# A nanobody interface on a DUF1805 protein

The target was a DUF1805 domain-containing protein from *Massilicoli timonensis*, and the sequence used may represent one domain of it.

Target sequence: MKTMQLHGEYFIAVTIRLPHNEIRLITCTHGILCTAQFSVSFTQEHRSQCVMAIVEQGDSFEELLESQIISCTAAAAAKGITVGMSGEEALFGMFS

The site included a loop bearing His7 and Gly8, the strand residue Glu9, and a helical surface with acidic Glu88 and Glu89 beside aromatic Phe92 and Phe95. Helical Leu65 and Glu66 and loop residues Ser86 and Ser96 lay nearby. The binder was a nanobody of 112 residues, numbered here sequentially rather than by an antibody scheme.

Starting nanobody: EVQLVESGGGLVQAGGSLRLSCVASGIIVGNHTMAWYRQPPGNERDWVATIGRNYINYADSVKGRFTVSRDNAKNTLYLQMNSLEPEDTATYYCWDLRNRIWGQGTLVTVSS

Here is the predicted structure of the unmutated complex.
Amino acid sequence: MKTMQLHGEYFIAVTIRLPHNEIRLITCTHGILCTAQFSVSFTQEHRSQCVMAIVEQGDSFEELLESQIISCTAAAAAKGITVGMSGEEALFGMFS
Amino acid sequence: EVQLVESGGGLVQAGGSLRLSCVASGIIVGNHTMAWYRQPPGNERDWVATIGRNYINYADSVKGRFTVSRDNAKNTLYLQMNSLEPEDTATYYCWDLRNRIWGQGTLVTVSS
């Protein structure tokens, strides 16, 4: 994992290498931008308390940032994060 | 088609003020997270400020001197620059985080 700086804020970019796949996510102290595949590893209770924005695929960090989010948790929605935002915009919505 | 057009740049003496505008079409400025960047001559683009619905932050070098704001009736993002210094000389760009596009830029020159 490594530090990523975007528009004046710091994030952590994480790659998880699997035998036939790679999973990428971008996180900060305020929430998580991840893929649909990764999001299913969270319990219902954890998701209800977590600020999370979800894209369909993330074959690169650029794709995570560029893609439109397809869903988000209730905690993210409370911060004004909505379907149709880019992943990058959703990350900044987490600071609200 | 989404378009961002910066204006308001020019020549100003140190200690002076300028207000830059970024007029948008194809989006509603108040609904997007937007940023200002600047590119000093011969250098890379540097982040200046970011504004979202409930979020504003500034680069340390401009805090207390620059203010970002927006006017939804005019669909315009502003950068008010006070107490300008020669180091603020740059081409200033606005950026739309949602559509990931730049404006064309407006040149600010601060003379001593």

All structures and changes in binding described here were computed, not measured. Each trial was made from, and compared with, the best design up to that point, called the baseline. Every replacement was in the nanobody.

## CDR1 at the target's Glu89

Trial 1 made the replacement Thr33→Ser in CDR1, where the threonine's backbone hydrogen-bonded to the target's Glu89. The change was computed to be favorable and entered the baseline. Serine kept that bond and also packed against Glu89. Around the target's His7, the nanobody's Thr50 moved its hydrogen bond from backbone to side chain, Asn57 gained a backbone bond, Trp47 lost one, and Trp95 lost its packing. Removing a methyl group may have let the surfaces settle closer together.

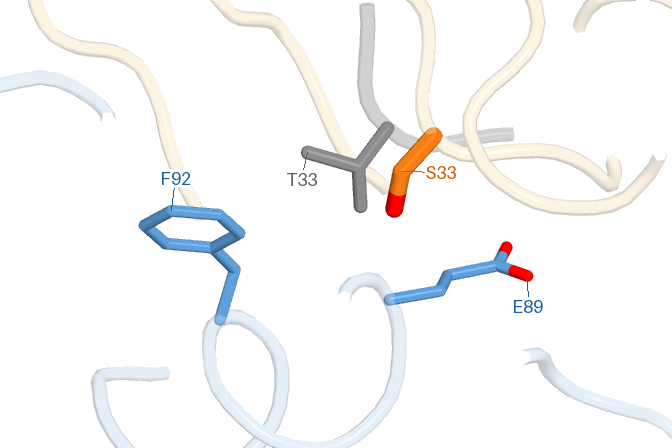
Thr33→Ser near the target's Glu89 and Phe92, with the old side chain in gray, the new one in orange and target residues in blue. The close-ups each come from a single predicted structure, whose polar contacts are dashed; the text counts only contacts that most of the models share.

## CDR2 and CDR3 across the helical surface

Trial 2 combined Tyr55→Gln + Arg98→Leu. In CDR2, Tyr55 hydrogen-bonded to the target's Glu9 and lay against Glu9, Phe92 and Phe95. In CDR3, Arg98 touched the target's Met85 and formed a salt bridge with Glu89. The modelled interface deteriorated sharply, and no reliable binding arrangement emerged. The pair removed both an aromatic surface and a complementary charge, and either loss could have been responsible.

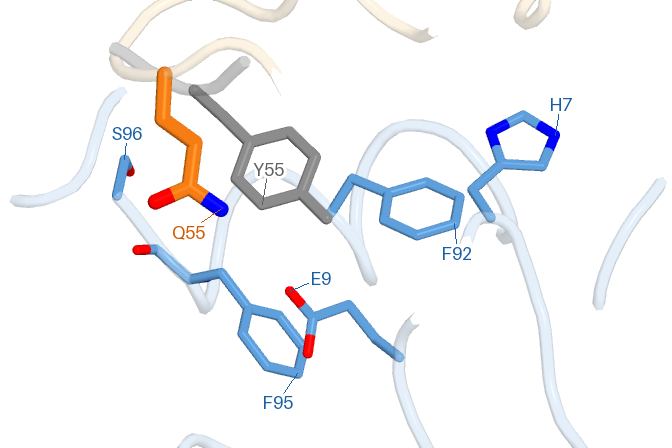
Tyr55→Gln, overlaid on the baseline pose, with the target's Glu9, Phe92 and Phe95.

Trial 3 tested Arg100→Ser in CDR3. The arginine rested on the target's Glu66 and Ser86 and formed a salt bridge with Glu88. This replacement was expected to hurt binding greatly. Serine only grazed the glutamates, and the nanobody's Thr50 and Asn57 lost their hydrogen bonds to His7. The new side chain was probably too short to reach across this acidic patch.

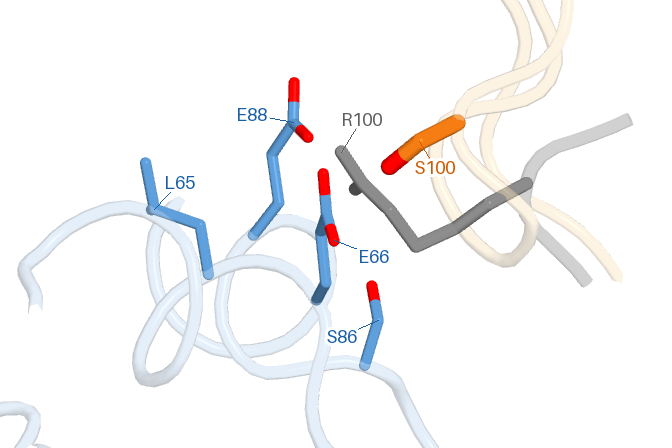
Arg100→Ser beside the target's Leu65, Glu66, Ser86 and Glu88.

In trial 4, Leu97→Phe altered a CDR3 residue that packed among the target's His7, Glu88, Glu89 and Phe92 while its backbone hydrogen-bonded to Ser86. The result was computed to be strongly unfavorable. Phenylalanine kept all those partners, so its own contacts did not explain the outcome. The nanobody's Thr50 and Asn57 lost their bonds to His7 while Trp47 regained one, suggesting that the larger ring disturbed the surrounding fit.

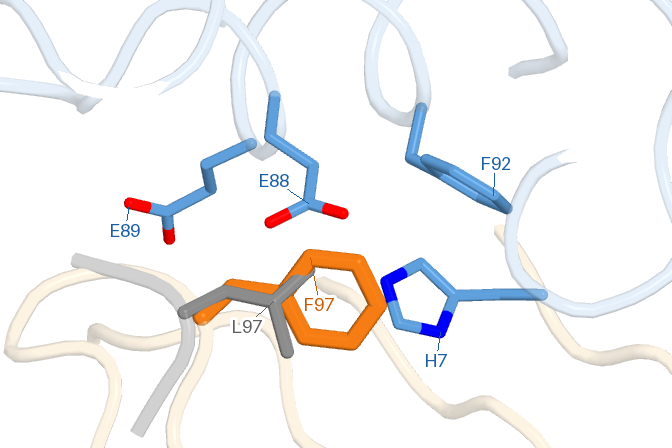
Leu97→Phe among the target's His7, Glu88, Glu89 and Phe92.

Trial 5 paired Asn54→Phe + Tyr55→Trp in CDR2. Asn54 touched the target's Ser96, and Tyr55 spanned Glu9, Phe92 and Phe95. A large deterioration of the modelled interface followed, with no dependable placement of the nanobody. Adjacent bulky rings may have crowded the site, although neither replacement was tested alone.

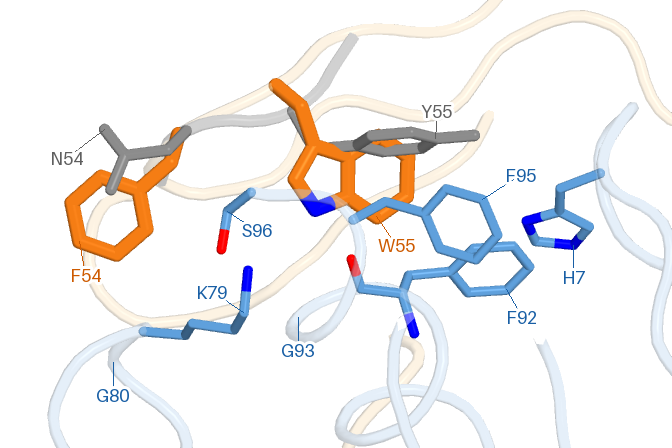
Asn54→Phe + Tyr55→Trp, overlaid on the baseline pose, with the target's Phe92, Phe95 and Ser96.

Trial 6 introduced Tyr55→Phe + Arg98→Thr, changing the tyrosine bonded to the target's Glu9 and the arginine paired with Glu89. Together they were expected to hurt severely, and the complex could not be modelled with confidence. Phenylalanine retained the ring but lacked the hydroxyl, while threonine lacked arginine's reach and charge. Weaker pairing with either glutamate was a plausible cause.

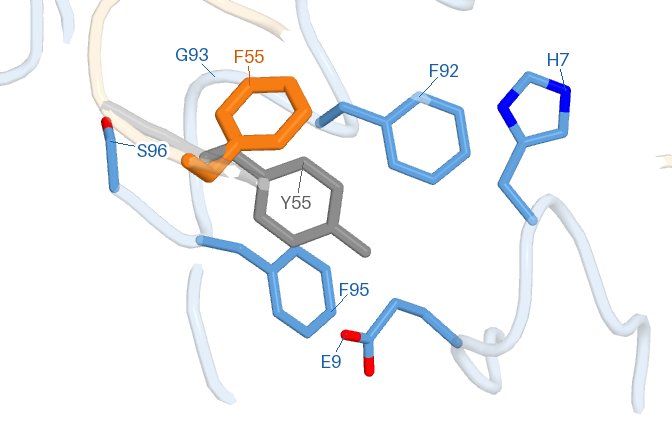
Tyr55→Phe, overlaid on the baseline pose, with the target's Glu9, Phe92 and Phe95.

Trial 7 made Arg100→Tyr, at the residue that touched the target's Glu66 and Ser86 and paired with Glu88. Predicted binding was essentially unchanged, and the baseline kept arginine. Tyrosine packed against Leu65 and Glu66 and hydrogen-bonded to Glu88, while the nanobody's Leu97 lost contact with Glu89. In this setting, a large neutral hydrogen-bond donor could apparently stand in for the salt bridge.

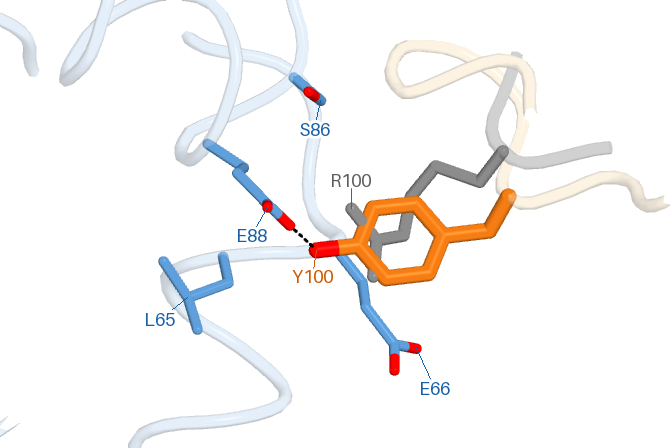
Arg100→Tyr beside the target's Leu65, Glu66, Ser86 and Glu88.

Trial 8 combined Tyr55→Ile + Leu97→Gly. Both original residues touched the target's Phe92, with Tyr55 also reaching Glu9 and Phe95, and Leu97 reaching His7, Glu88 and Glu89. The combination was computed to be highly unfavorable and gave no trustworthy pose. Glycine could have left a cavity and loosened CDR3, and isoleucine could not hydrogen-bond to Glu9, but this trial did not separate those effects.

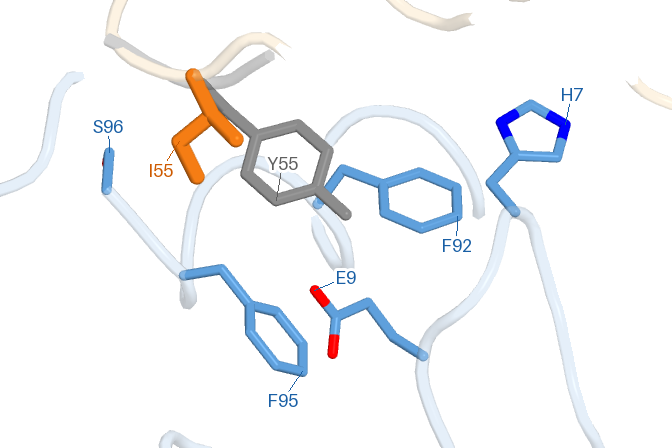
Tyr55→Ile, overlaid on the baseline pose, with the target's Glu9, Phe92 and Phe95.

Trial 9 tested Leu97→Ile, exchanging the side chain among the target's His7, Glu88, Glu89 and Phe92 for its isomer. The modelled interface deteriorated greatly. Isoleucine still touched His7, Glu88 and Phe92 but lost Glu89 and the backbone bond to Ser86. The nanobody's Ser33 and Tyr55 also lost packing, and the hydrogen bonds around His7 rearranged. Branching next to the backbone probably fitted poorly here. Taken with the phenylalanine result, this suggested that shape mattered as well as hydrophobicity.

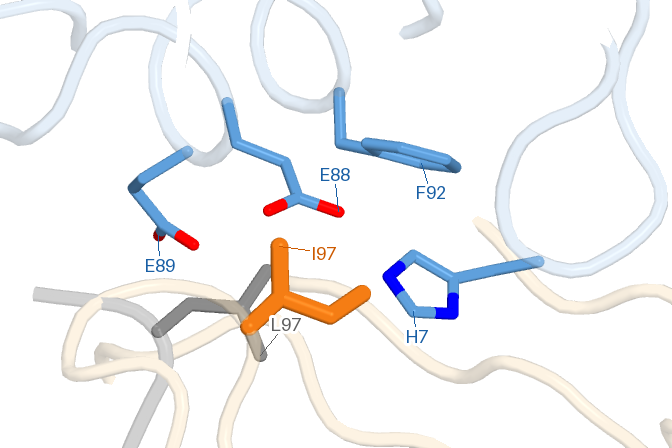
Leu97→Ile among the target's His7, Glu88, Glu89 and Phe92.

## The Glu9 and Leu65 sides of the target site

Trial 10 made Asn57→Arg in CDR2, where asparagine hydrogen-bonded to the backbone of the target's His7. The replacement was expected to help and was carried into the baseline. Arginine formed a salt bridge with Glu9, hydrogen-bonded to the Gly8 backbone, and packed against Glu9 and Phe92. Elsewhere, the nanobody's Tyr55 reached Ser96, Trp95 bonded to Glu88, and Arg100 touched Leu65. Arginine likely suited this spot because its long stem could cover an aromatic surface while its charged tip met a carboxylate.

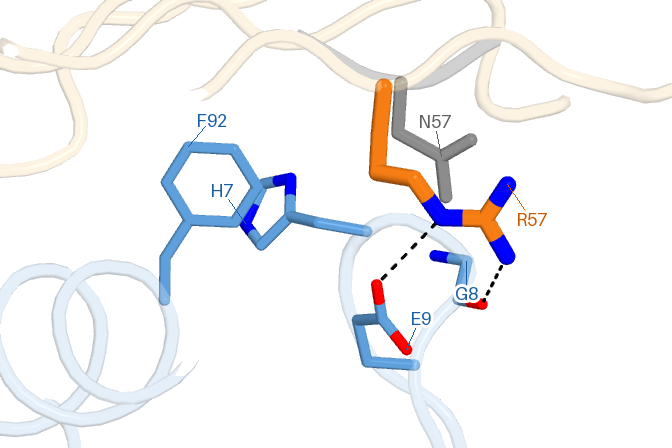
Asn57→Arg beside the target's His7, Gly8, Glu9 and Phe92.

Trial 11 combined Tyr55→Ile + Arg100→His. Tyr55 then bonded to the target's Glu9 and packed on Glu9, Phe92, Phe95 and Ser96, while Arg100 touched Leu65 and Glu66 and formed its salt bridge with Glu88. The modelled interface improved, and both replacements joined the baseline. Isoleucine gave up Glu9 but kept the other partners. Histidine packed against Leu65, Glu66 and Glu88 and hydrogen-bonded to both Glu88 and the Leu65 backbone.

Neither replacement could be credited alone. Isoleucine at 55 had also appeared in trial 8, but this time the nanobody retained Leu97, and Arg57 may have made the tyrosine's bond to Glu9 dispensable.

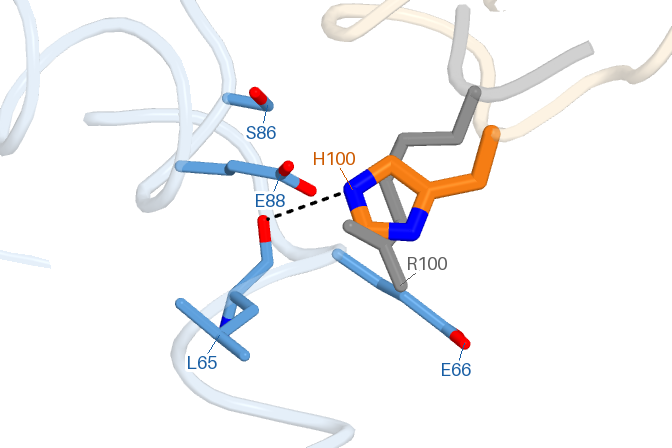
Arg100→His beside the target's Leu65, Glu66, Ser86 and Glu88.

## Side chains facing the target's glutamates

Trial 12 tested Ser33→Leu. By then, the serine packed against the target's Glu89 and hydrogen-bonded to it through both backbone and side chain. Leucine was computed to be very unfavorable, leaving the nanobody's position unresolved. It had no hydroxyl to offer and was probably too large for a spot where serine had outperformed even threonine.

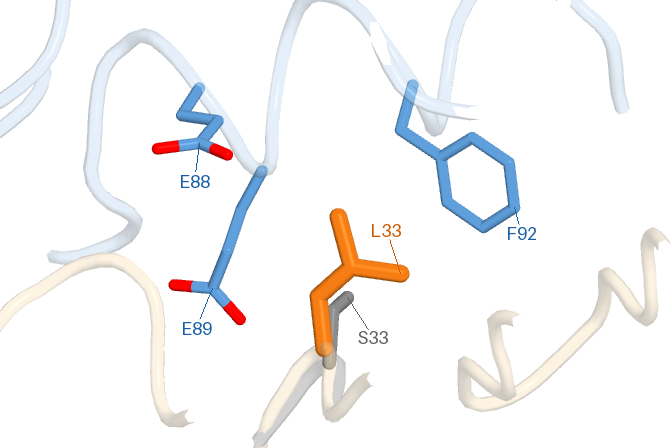
Ser33→Leu, overlaid on the baseline pose, with the target's Glu88, Glu89 and Phe92.

In trial 13, Arg57→Tyr changed the residue that formed a salt bridge with the target's Glu9 and lay against Phe92. This was expected to hurt substantially, and no credible complex was obtained. Tyrosine could in principle pack and donate a hydrogen bond, but its rigid, neutral ring apparently could not substitute for a flexible cation.

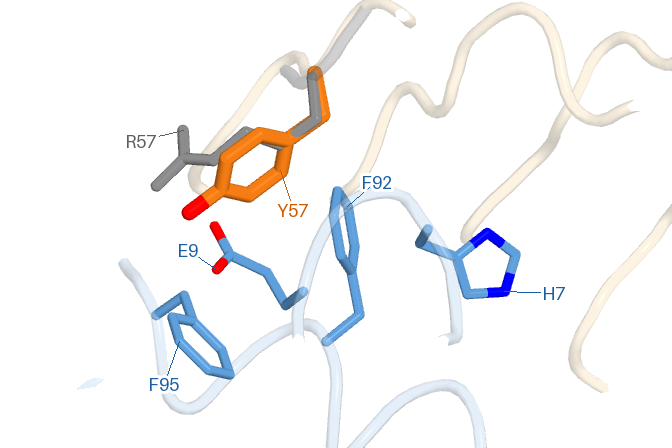
Arg57→Tyr, overlaid on the baseline pose, with the target's His7, Glu9, Phe92 and Phe95.

Trial 14 made His100→Tyr. The histidine packed on the target's Leu65, Glu66 and Glu88, with hydrogen bonds to Glu88 and the Leu65 backbone. The modelled interface deteriorated markedly, to the point that its geometry was uncertain. Tyrosine had matched arginine in trial 7, but the baseline had since changed at positions 55 and 57 as well as 100. The longer ring may have been unable to reproduce histidine's bonds in this newer setting.

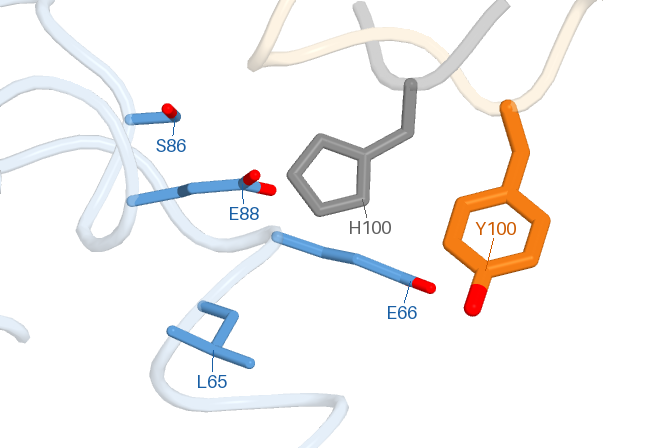
His100→Tyr, overlaid on the baseline pose, with the target's Leu65, Glu66, Ser86 and Glu88.

Trial 15 tested Arg98→Lys, where arginine packed against the target's Glu89 and formed a salt bridge with it. The computed effect was strongly unfavorable, with no convincing pose. Because lysine preserved the positive charge, the contact probably depended on arginine's reach or its broad, planar hydrogen-bonding group. Losing Arg98 might therefore have contributed to trials 2 and 6 as well.

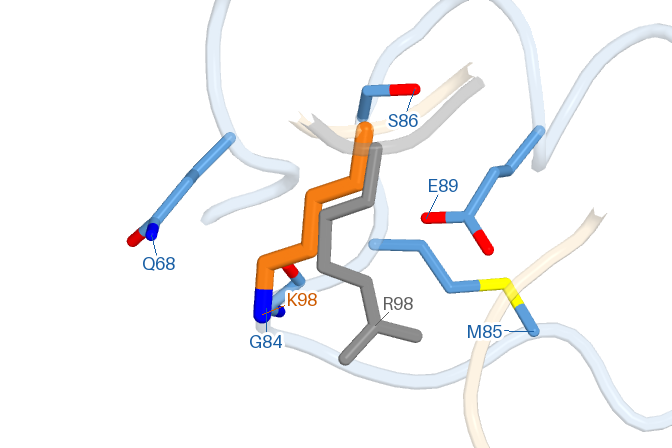
Arg98→Lys, overlaid on the baseline pose, with the target's Met85, Ser86 and Glu89.

Trial 16 introduced Arg57→Ile, again at the residue spanning the target's Glu9 and Phe92. Isoleucine was expected to hurt considerably, and the model found no reliable way to seat the nanobody. A nonpolar side chain might cover Phe92 but could not pair with Glu9. As with tyrosine, loss of the salt bridge was a likely cause, especially since the nanobody's Ile55 offered that glutamate no polar partner.

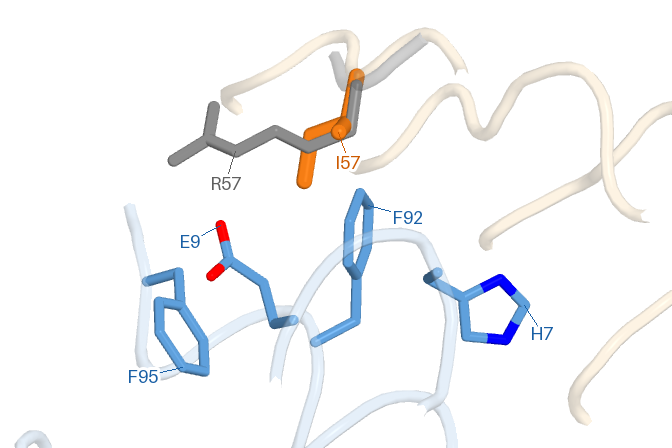
Arg57→Ile, overlaid on the baseline pose, with the target's His7, Glu9, Phe92 and Phe95.

Trial 17 made Trp95→Tyr in CDR3, where tryptophan hydrogen-bonded to the target's Glu88. The change was computed to be about neutral, and tryptophan stayed. Tyrosine kept a hydrogen bond to Glu88 and added packing against it, while the nanobody's His100 lost its packing on the same residue. Either aromatic donor seemed able to serve.

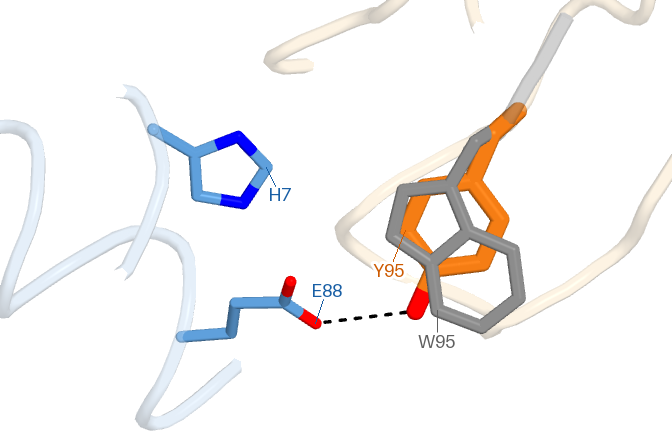
Trp95→Tyr beside the target's His7 and Glu88.

## The assembled interface

The best design overall came from trial 11 and carried Thr33→Ser + Tyr55→Ile + Asn57→Arg + Arg100→His. Its interface was modelled with confidence, and its predicted binding was far better than that of the starting nanobody.

Final nanobody: EVQLVESGGGLVQAGGSLRLSCVASGIIVGNHSMAWYRQPPGNERDWVATIGRNIIRYADSVKGRFTVSRDNAKNTLYLQMNSLEPEDTATYYCWDLRNHIWGQGTLVTVSS

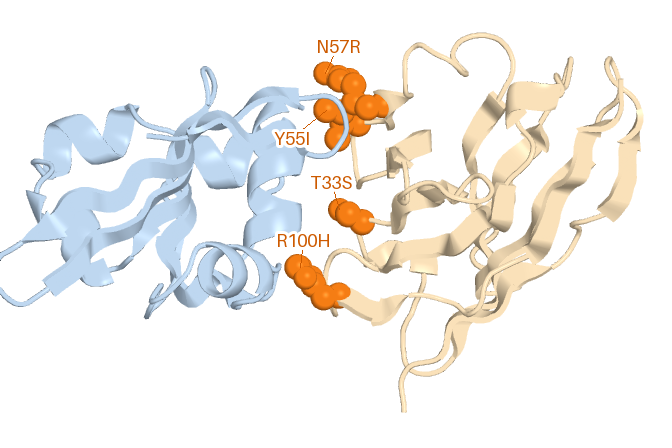
The whole final complex, with the target in pale blue, the nanobody in pale orange and side chains that differ from the start as orange spheres.

The predictions favored a binder that gave each of the target's Glu9, Glu88 and Glu89 a well-shaped polar partner. Nanobody positions 57 and 98 preferred arginine, facing Glu9 and Glu89 respectively, and position 33 preferred a small serine against Glu89. Glu88 accepted tryptophan or tyrosine at 95, together with histidine at 100, which also reached the Leu65 backbone.

For packing, the models favored leucine at 97 among the target's His7, Glu88 and Glu89, with its backbone bonded to Ser86. Isoleucine at 55 covered the target's Phe92 and Phe95 in the company of Arg57 and His100. The nanobody's Trp47 and Thr50 supported the His7 loop, although neither was varied.

The predictions argued against bulk at 33, the neutral tyrosine or isoleucine at 57, a short serine at 100, and tyrosine at 100 once Ile55 and Arg57 were present. They also disfavored seemingly conservative replacements, namely isoleucine or phenylalanine at 97 and lysine at 98, where preserving hydrophobicity or charge alone was not enough.